Engineer: A histidine in the heme-attachment motif stands out at this site on our target, cytochrome c from Chromobacteriaceae. The design is an 86-residue minibinder.

Target sequence: MKKMLMASVALLLAAQAFAADPVSQRKDVFKQYKPVVGEMGKMVKGEIPYNKDQFAKQAAKLEQLSQQPWQYFPAGSGAGKTDAKAEIWSKPADWQKAIDNHKAATAKLKQVALTGDLAAIKAQFGATQQTCKACHKDFRKD

Starting binder: QTQQQLLQQMQQQVLRNLQEQIDNQFYQGFDADDEDDDLSDEENDQLLQQNTQQYVQALVNGAPDEEQRRLRRRIRRRLRRRWFRW

Here is the predicted structure of the unmutated complex.
């Protein structure tokens, strides 16, 4: 039994060594946020013309992206070269609440985007960006 | 040594102030002229440090307003690049 337990632990550690680096994986997801949020932000600011269908497409993509990064925060992935704070793992209920607030905001933005009501879109885009800021303040270094 | 401590304190204050502006204006932070994402995180951080040192030196030397604004824009660009970094 002890030899099987030690072999099982070694296999789990070896599997983790062959898996893709979770820090790189979450960075890749968040890099995809940048062009999506950037294009929506430019429309909200009037730097490019607002287009209902284009905005709604980006809002749907943002909602899809907002489901993906959280799986790449396993225990131990705060060690080494990362901007993630330890509070992600020491305060998991607060972490999950920040995630849920963000997902709810992106889902609402997707729905509001379908209306083409630019004033409501601006308000909800701002609210969505506040969820990014709040999460960064509590859970990201600097 | 005291001069170096003062310059370092000024750099930290500049970074905090500009980061706060970006946090408050987040939906505006992706300008059309943002170059991108070919930089490694290390290269971005090196440029951030260099740009901040240049800006603080420009403040101390009384550089023209246009140069000061240019250097602030370069710092903000490096900070916006970090916004989604985890």
């Amino acid at each position: 039994m002890k030899k099987m337990l030690m072999a099982s632990v070694a296999l789990l550690l070896a599997a983790q060594a062959f898996a893709a680096d979770p820090v790189s994986q979450r960075k890749d997801v968040f890099k995809q946020y940048k062009p999506v949020v950037g294009e929506m932000g430019k429309m909200v600011k009037g730097e490019i013309p607002y287009n209902k269908d284009q905005f709604a497409k980006q809002a749907a993509k943002l909602e899809q992206l907002s489901q993906q990064p959280w799986q790449y925060f396993p225990a131990g992935s705060g060690a080494g070269k990362t901007d993630a704070k330890a509070e992600i793992w020491s305060k998991p209920a607060d972490w999950q609440k920040a995630i849920d607030n963000h997902k709810a905001a992106t889902a609402k933005l997707k729905q509001v985007a379908l209306t083409g009501d630019l004033a409501a879109i601006k308000a909800q885009f701002g609210a969505t960006q506040q969820t990014c800021k709040a999460c960064h303040k509590d859970f990201r270094k600097d | 040594q005291t001069q170096q401590q003062l310059l370092q304190q000024m750099q930290q204050q500049v970074l905090r102030n500009l980061q706060e502006q970006i946090d408050n204006q987040f939906y505006q932070g992706f300008d059309a002229d943002d170059e991108d994402d070919d930089l490694s995180d290390e290269e971005n951080d090196q440029l951030l440090q260099q740009n901040t040192q240049q800006y603080v030196q420009a403040l101390v030397n009384g550089a023209p307003d246009e140069e000061q604004r240019r250097l602030r824009r370069r710092i903000r660009r490096r900070l916006r690049r970090r916004w989604f970094r985890w």

Analyst: All structures and outcomes here are computed predictions, and real binding may differ. Each variant is compared with the reference, the best design so far.

Engineer: In the binder's second helix, Glu42 lies against target Lys81 and forms a salt bridge. What does Glu42 to Asp do?

Analyst: It is predicted to be neutral, so the reference stays. Asp42 loses the packing but keeps the bridge, suggesting that the shorter acid suffices.

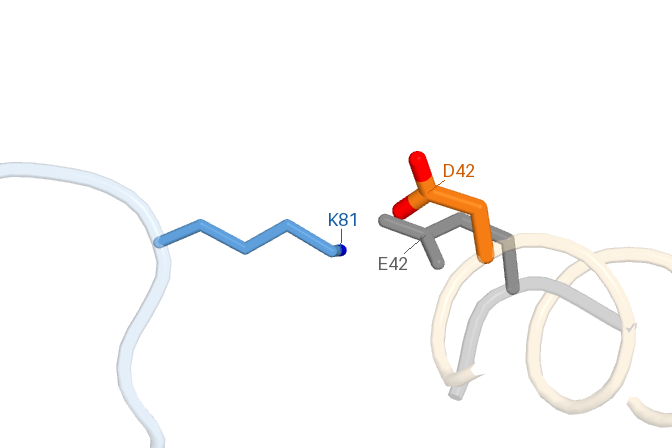
Glu42 to Asp beside target Lys81, with the old side chain gray, the new one orange and the target blue. Each close-up shows one of several predicted models, with close polar atoms joined by dashes; the text counts only contacts that most of the models share.

Engineer: What about Asp36 to Glu, Glu67 to Val and Trp83 to Phe? Loop residue Asp36 pairs with target Lys34. In the third helix, Glu67 has no steady partner, while Trp83 contacts target His136 and Arg140.

Analyst: The set is predicted to be neutral and is not kept. Phe83 preserves both contacts, Glu36 loses the salt bridge, and Val67 remains unengaged. That bridge appears dispensable here.

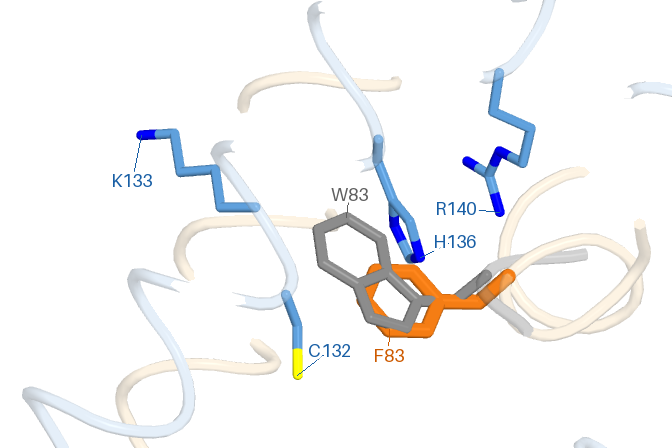
Trp83 to Phe with target Cys132, Lys133, His136 and Arg140.

Engineer: Take Phe26 to Leu with Trp86 to Val. Loop residue Phe26 rests on target Val37 and Gln129. Terminal Trp86 fills a pocket including target Phe30, Phe73, Trp95 and His136.

Analyst: This variant is expected to be a stronger binder and becomes the reference. Leu26 only grazes target Gln129, and Val86 reaches less of the pocket, while binder Phe30 moves onto target Phe125 and Gln129. That rearrangement may help, but the contacts do not clearly explain the gain.

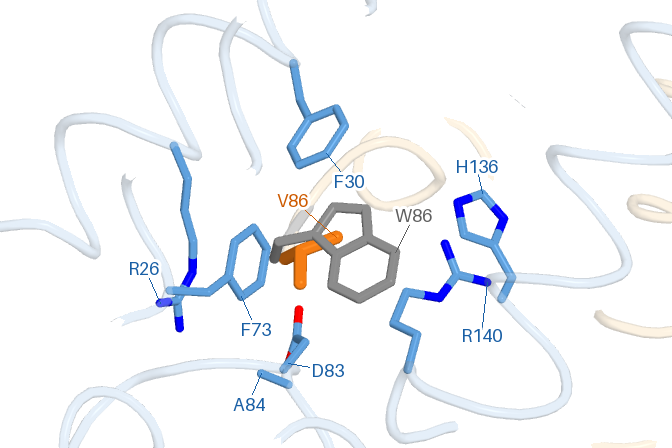
Trp86 to Val among target Arg26, Phe30, Phe73, Ala84 and His136.

Engineer: And Phe30 to Trp, Arg82 to Lys and Val86 to Leu? The binder's loop Phe30 touches target Val37, Phe125 and Gln129; Arg82 bonds to the backbone of target Asp142; Val86 meets target Phe30, Phe73 and Ala84.

Analyst: Together they are predicted to be neutral, leaving the reference unchanged. Trp30 shifts to target Lys34 and Gly38, while Lys82 and Leu86 reach target Arg140. Gains and losses may cancel.

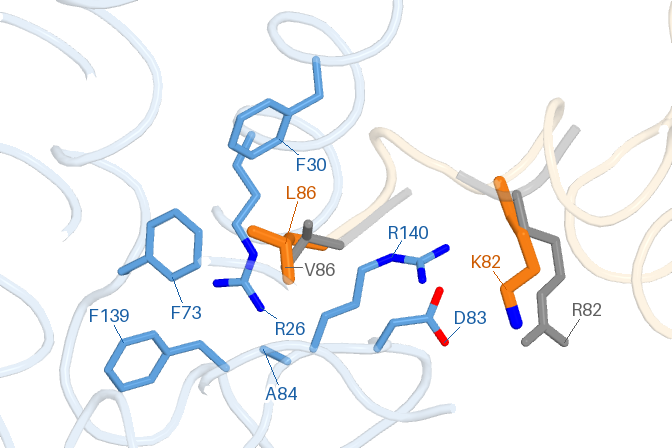
Val86 to Leu and Arg82 to Lys near target Phe30, Phe73 and Arg140.

Engineer: How does Trp83 to Phe fare alone? The tryptophan now lies against target Cys132 and His136.

Analyst: It is predicted to be deleterious and is dropped. Phe83 loses target Cys132, and binder Phe30 leaves target Phe125 and Gln129. Given the earlier neutral combination, the smaller ring's cost probably depends on its surroundings.

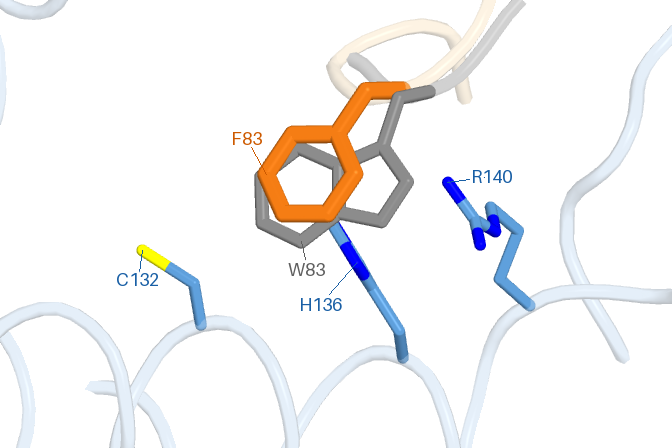
Trp83 to Phe beside target Cys132, His136 and Arg140.

Engineer: Consider Gly29 to Asp, Asp36 to Trp and Trp83 to Gln. The loop residues brush target Gln129 and Lys34 respectively, and Trp83 covers target Cys132 and His136.

Analyst: A much weaker binder is expected, with no reliable placement on the target. Losing the ring at position 83 could be responsible, but the replacements cannot be separated.

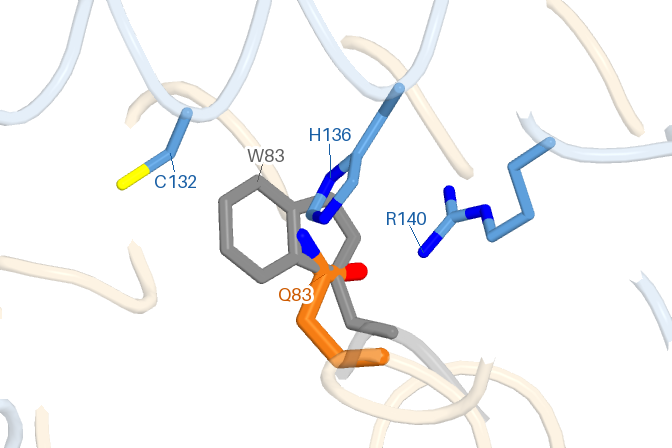
Trp83 to Gln with target Cys132, His136 and Arg140.

Engineer: Suppose Trp83 to Gln, at that same patch, accompanies Phe30 to Trp, where the old ring meets target Val37, Phe125 and Gln129?

Analyst: That is predicted to be strongly deleterious, and the bound arrangement is again uncertain. Binder Trp30 is tolerated in another combination, so suspicion falls on polar Gln83.

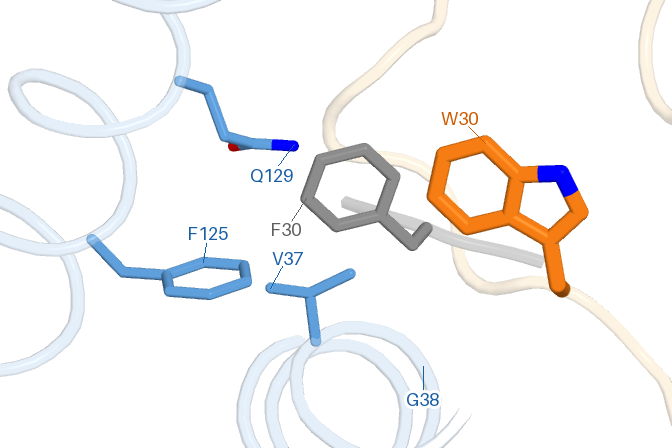
Phe30 to Trp, overlaid on the reference pose, near target Val37, Gly38, Phe125 and Gln129.

Engineer: What of Gly29 to Gln with Asp31 to Leu? In this loop, Gly29 skims target Gln129, and Asp31 sits near the like charge of target Glu47.

Analyst: The variant is expected to be a far weaker binder. No dependable pose emerges to explain why. Glycine and aspartate often support turns, so loop shape may matter more than relieving repulsion.

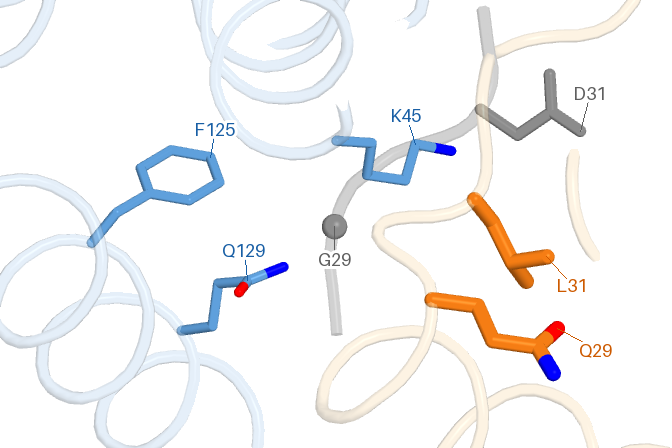
Asp31 to Leu and Gly29 to Gln, overlaid on the reference pose, near target Lys45, Phe125 and Gln129.

Engineer: In the third helix, Phe84 nestles among target Phe30, Tyr33, Lys34 and Val37. What follows from Phe84 to Ile?

Analyst: This replacement alone is predicted to be highly deleterious, so Phe84 stays. The binder's position becomes unclear. Isoleucine is also hydrophobic, but its short, branched shape probably cannot fill in for a flat ring.

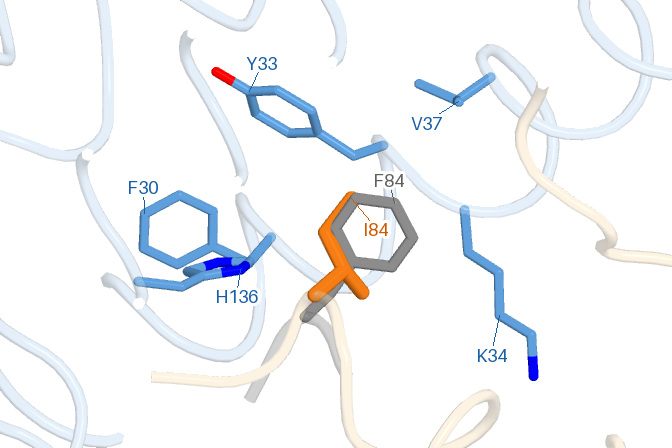
Phe84 to Ile among target Phe30, Tyr33, Lys34 and Val37.

Engineer: Now Arg81 to Asp, Trp83 to Phe and Val86 to Trp? Arg81, in the third helix, grazes target Lys34; Trp83 covers target Cys132 and His136; Val86 touches target Phe30, Phe73 and Ala84.

Analyst: The combination is predicted to be beneficial and becomes the reference. The pose shifts, Asp81 forms a salt bridge with target Lys34, and Phe83 keeps the packing. Trp86 extends to target Trp95, Cys135 and Phe139. Charge matching and a fuller pocket plausibly help, though neither is isolated.

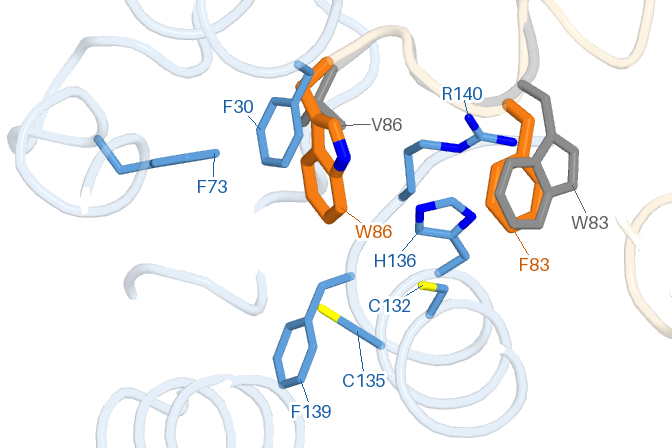
Val86 to Trp and Trp83 to Phe with target Phe30, Phe73, Cys132, His136 and Phe139.

Engineer: Binder Gly29 now has no lasting target contact. What about Gly29 to Phe?

Analyst: It is expected to be a stronger binder, and this is the new reference. Phe29 merely brushes target Lys45, but binder Tyr27 gains packing with target Val44, and binder Gln28 a backbone hydrogen bond with target Lys45. The benefit may be indirect, through a better-seated loop.

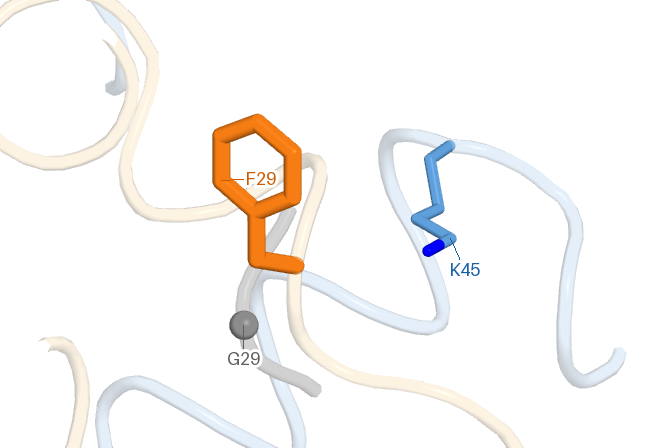
Gly29 to Phe beside target Lys45.

Engineer: How about Glu42 to Tyr and Phe83 to His? Glu42 pairs with target Lys81, and Phe83 rests on target Cys132 and His136.

Analyst: The pair is predicted to be deleterious. Tyr42 finds no steady partner. His83 gains backbone hydrogen bonds but loses target Cys132. Either the missing salt bridge or the more polar ring could account for it.

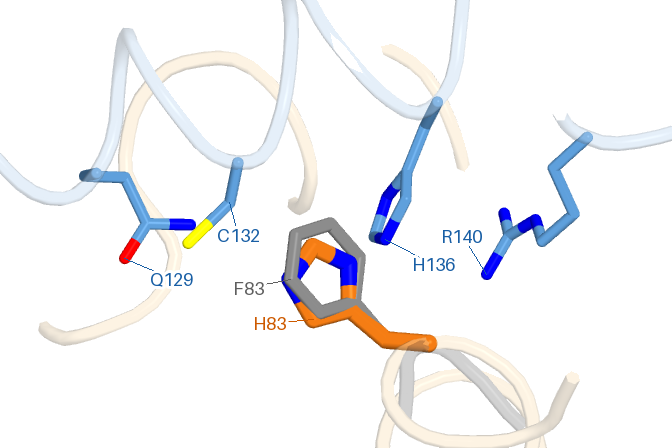
Phe83 to His near target Gln129, Cys132, His136 and Arg140.

Engineer: And Asp23 to Ala, Asn24 to Gln and Arg85 to Ser? Both first-helix residues make backbone hydrogen bonds with target Gln129, and Asn24 also bonds to target Lys133. In the tail, Arg85 pairs with target Asp83.

Analyst: This is expected to be a much weaker binder. Ala23 makes only glancing contact, Gln24 loses target Lys133, and Ser85 trades the salt bridge for a hydrogen bond to target Lys27. These polar losses probably add up.

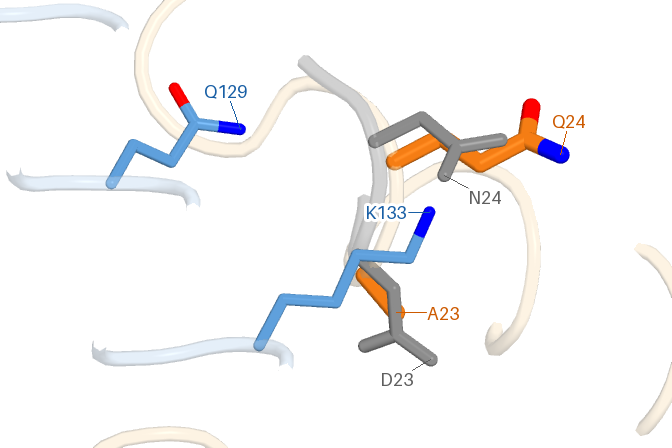
Asn24 to Gln and Asp23 to Ala beside target Gln129 and Lys133.

Engineer: Take Asn24 to Asp, Phe84 to Leu and Trp86 to Phe. Asn24 bonds to target Gln129 and Lys133, Phe84 touches target Tyr33, Lys34 and Val37, and Trp86 fills the pocket.

Analyst: They are predicted to be strongly deleterious together. Asp24 loses the hydrogen bonds, Leu84 misses target Val37, and Phe86 falls short of target Trp95, Cys135 and Phe139. Underfilled hydrophobic surfaces are a plausible cause.

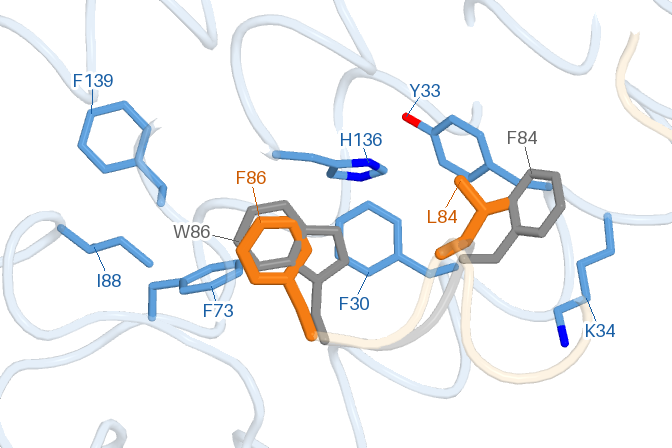
Trp86 to Phe and Phe84 to Leu among target Phe30, Tyr33, Phe73 and Phe139.

Engineer: Binder Phe30 now lies across target Lys34, Gly38 and Lys42. What does Phe30 to Met do?

Analyst: A weaker binder is expected, so the ring stays. Met30 settles on target Val37, Gly38 and Gly41. A flexible chain may cover this flat helical face less well than an aromatic ring.

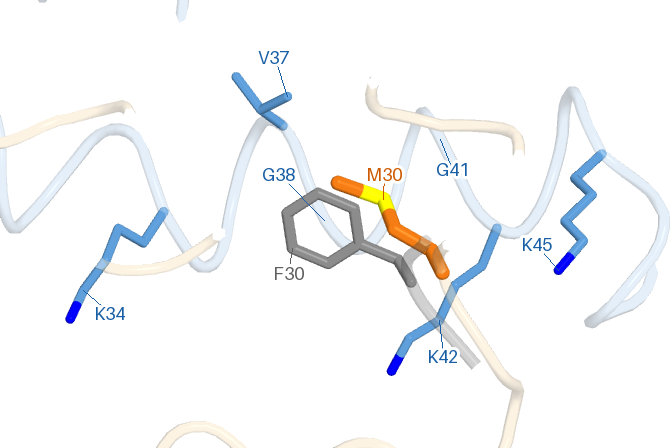
Phe30 to Met along target Lys34, Val37, Gly38, Gly41 and Lys42.

Engineer: What about Asn24 to Asp alone, given the asparagine's bonds to target Gln129 and Lys133?

Analyst: It is predicted to be neutral and is not carried forward. Asp24 keeps the backbone bond and forms a salt bridge with target Lys133, apparently an even trade. This points toward Leu84, Phe86 or both as the trouble in the earlier combination.

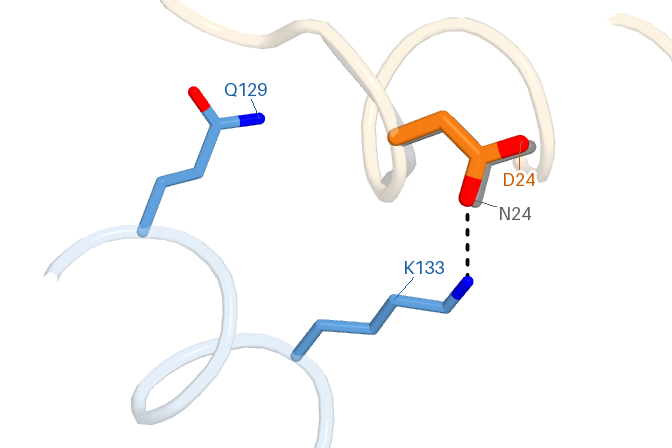
Asn24 to Asp beside target Gln129 and Lys133.

Engineer: Consider Phe83 to Asn with Phe84 to Lys. One ring covers target Cys132 and His136, the other target Tyr33, Lys34 and Val37.

Analyst: The variant is predicted to be severely deleterious and cannot be placed with confidence. Polar side chains likely forfeit the hydrophobic packing, and Lys84 might repel target Lys34.

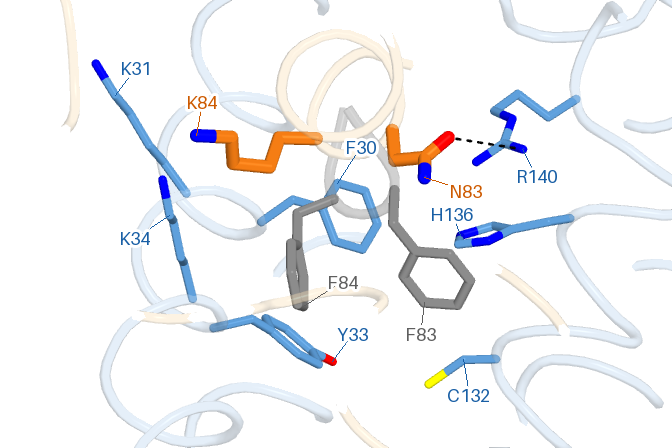
Phe84 to Lys and Phe83 to Asn near target Tyr33, Lys34, Cys132 and His136.

Engineer: And Tyr27 to Met, Phe30 to Leu and Arg85 to Ala? Loop residue Tyr27 contacts target Gly41, Val44, Lys45 and Phe125; binder Phe30 spans target Lys34, Gly38 and Lys42; Arg85 pairs with target Asp83.

Analyst: It is expected to be a far weaker binder. Met27 loses target Gly41, Leu30 touches only target Val37 and Gly38, and Ala85 cannot form the salt bridge. New charge pairs elsewhere apparently fail to compensate.

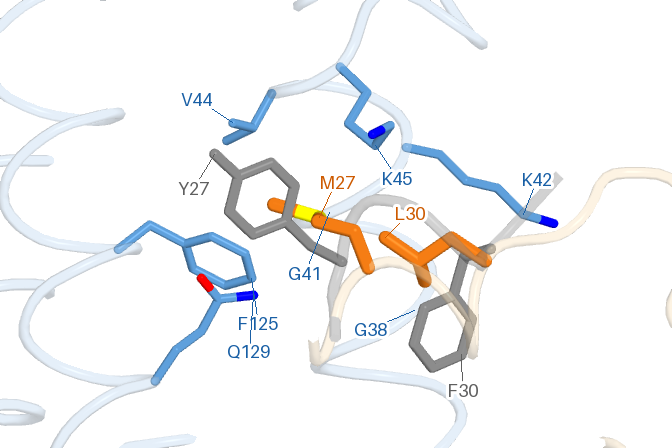
Tyr27 to Met and Phe30 to Leu with target Gly38, Gly41, Val44, Lys45 and Phe125.

Engineer: Which design is best overall?

Analyst: The reference carrying Phe26 to Leu, Gly29 to Phe, Arg81 to Asp and Trp83 to Phe, with tryptophan back at position 86. It is expected to be a much stronger binder than the start.

Its sequence: QTQQQLLQQMQQQVLRNLQEQIDNQLYQFFDADDEDDDLSDEENDQLLQQNTQQYVQALVNGAPDEEQRRLRRRIRRRLRDRFFRW

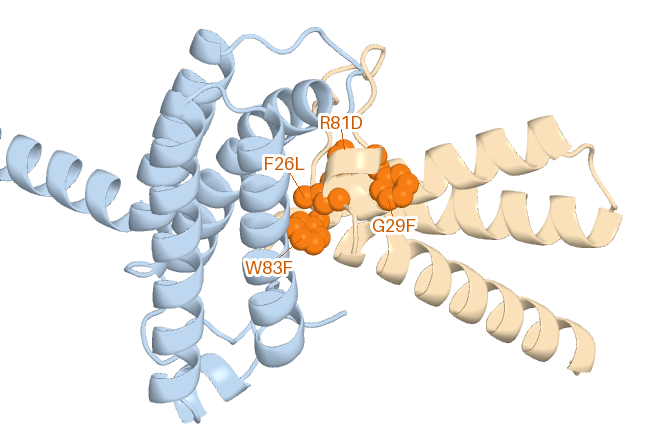
The whole final complex, with the target pale blue, the binder pale orange and side chains differing from the start as orange spheres.

Engineer: So what does this target want from a binder?

Analyst: The predictions favor an aromatic cluster at the binder's C-terminus. Phe84, against target Tyr33 and Val37, has the clearest support. Position 83 suits tryptophan or phenylalanine, depending on context, over target Cys132 and His136. Trp86 fills the neighboring pocket, although valine there also appears in an improved variant.

In the binder's loop, they favor Tyr27 and an aromatic residue at 30 along the target helix, with Phe29 perhaps helping to seat them. Around these, the best design matches charges: Asp81 with target Lys34, an acid at 42 with target Lys81, and Arg85 with target Asp83. Asparagine or aspartate at 24 suits target Lys133.

The predictions argue against isoleucine at binder position 84 and methionine at 30. On the less direct evidence of combined replacements, they also disfavor polar side chains at 83 or 84 and removing the charge at 31 or 85.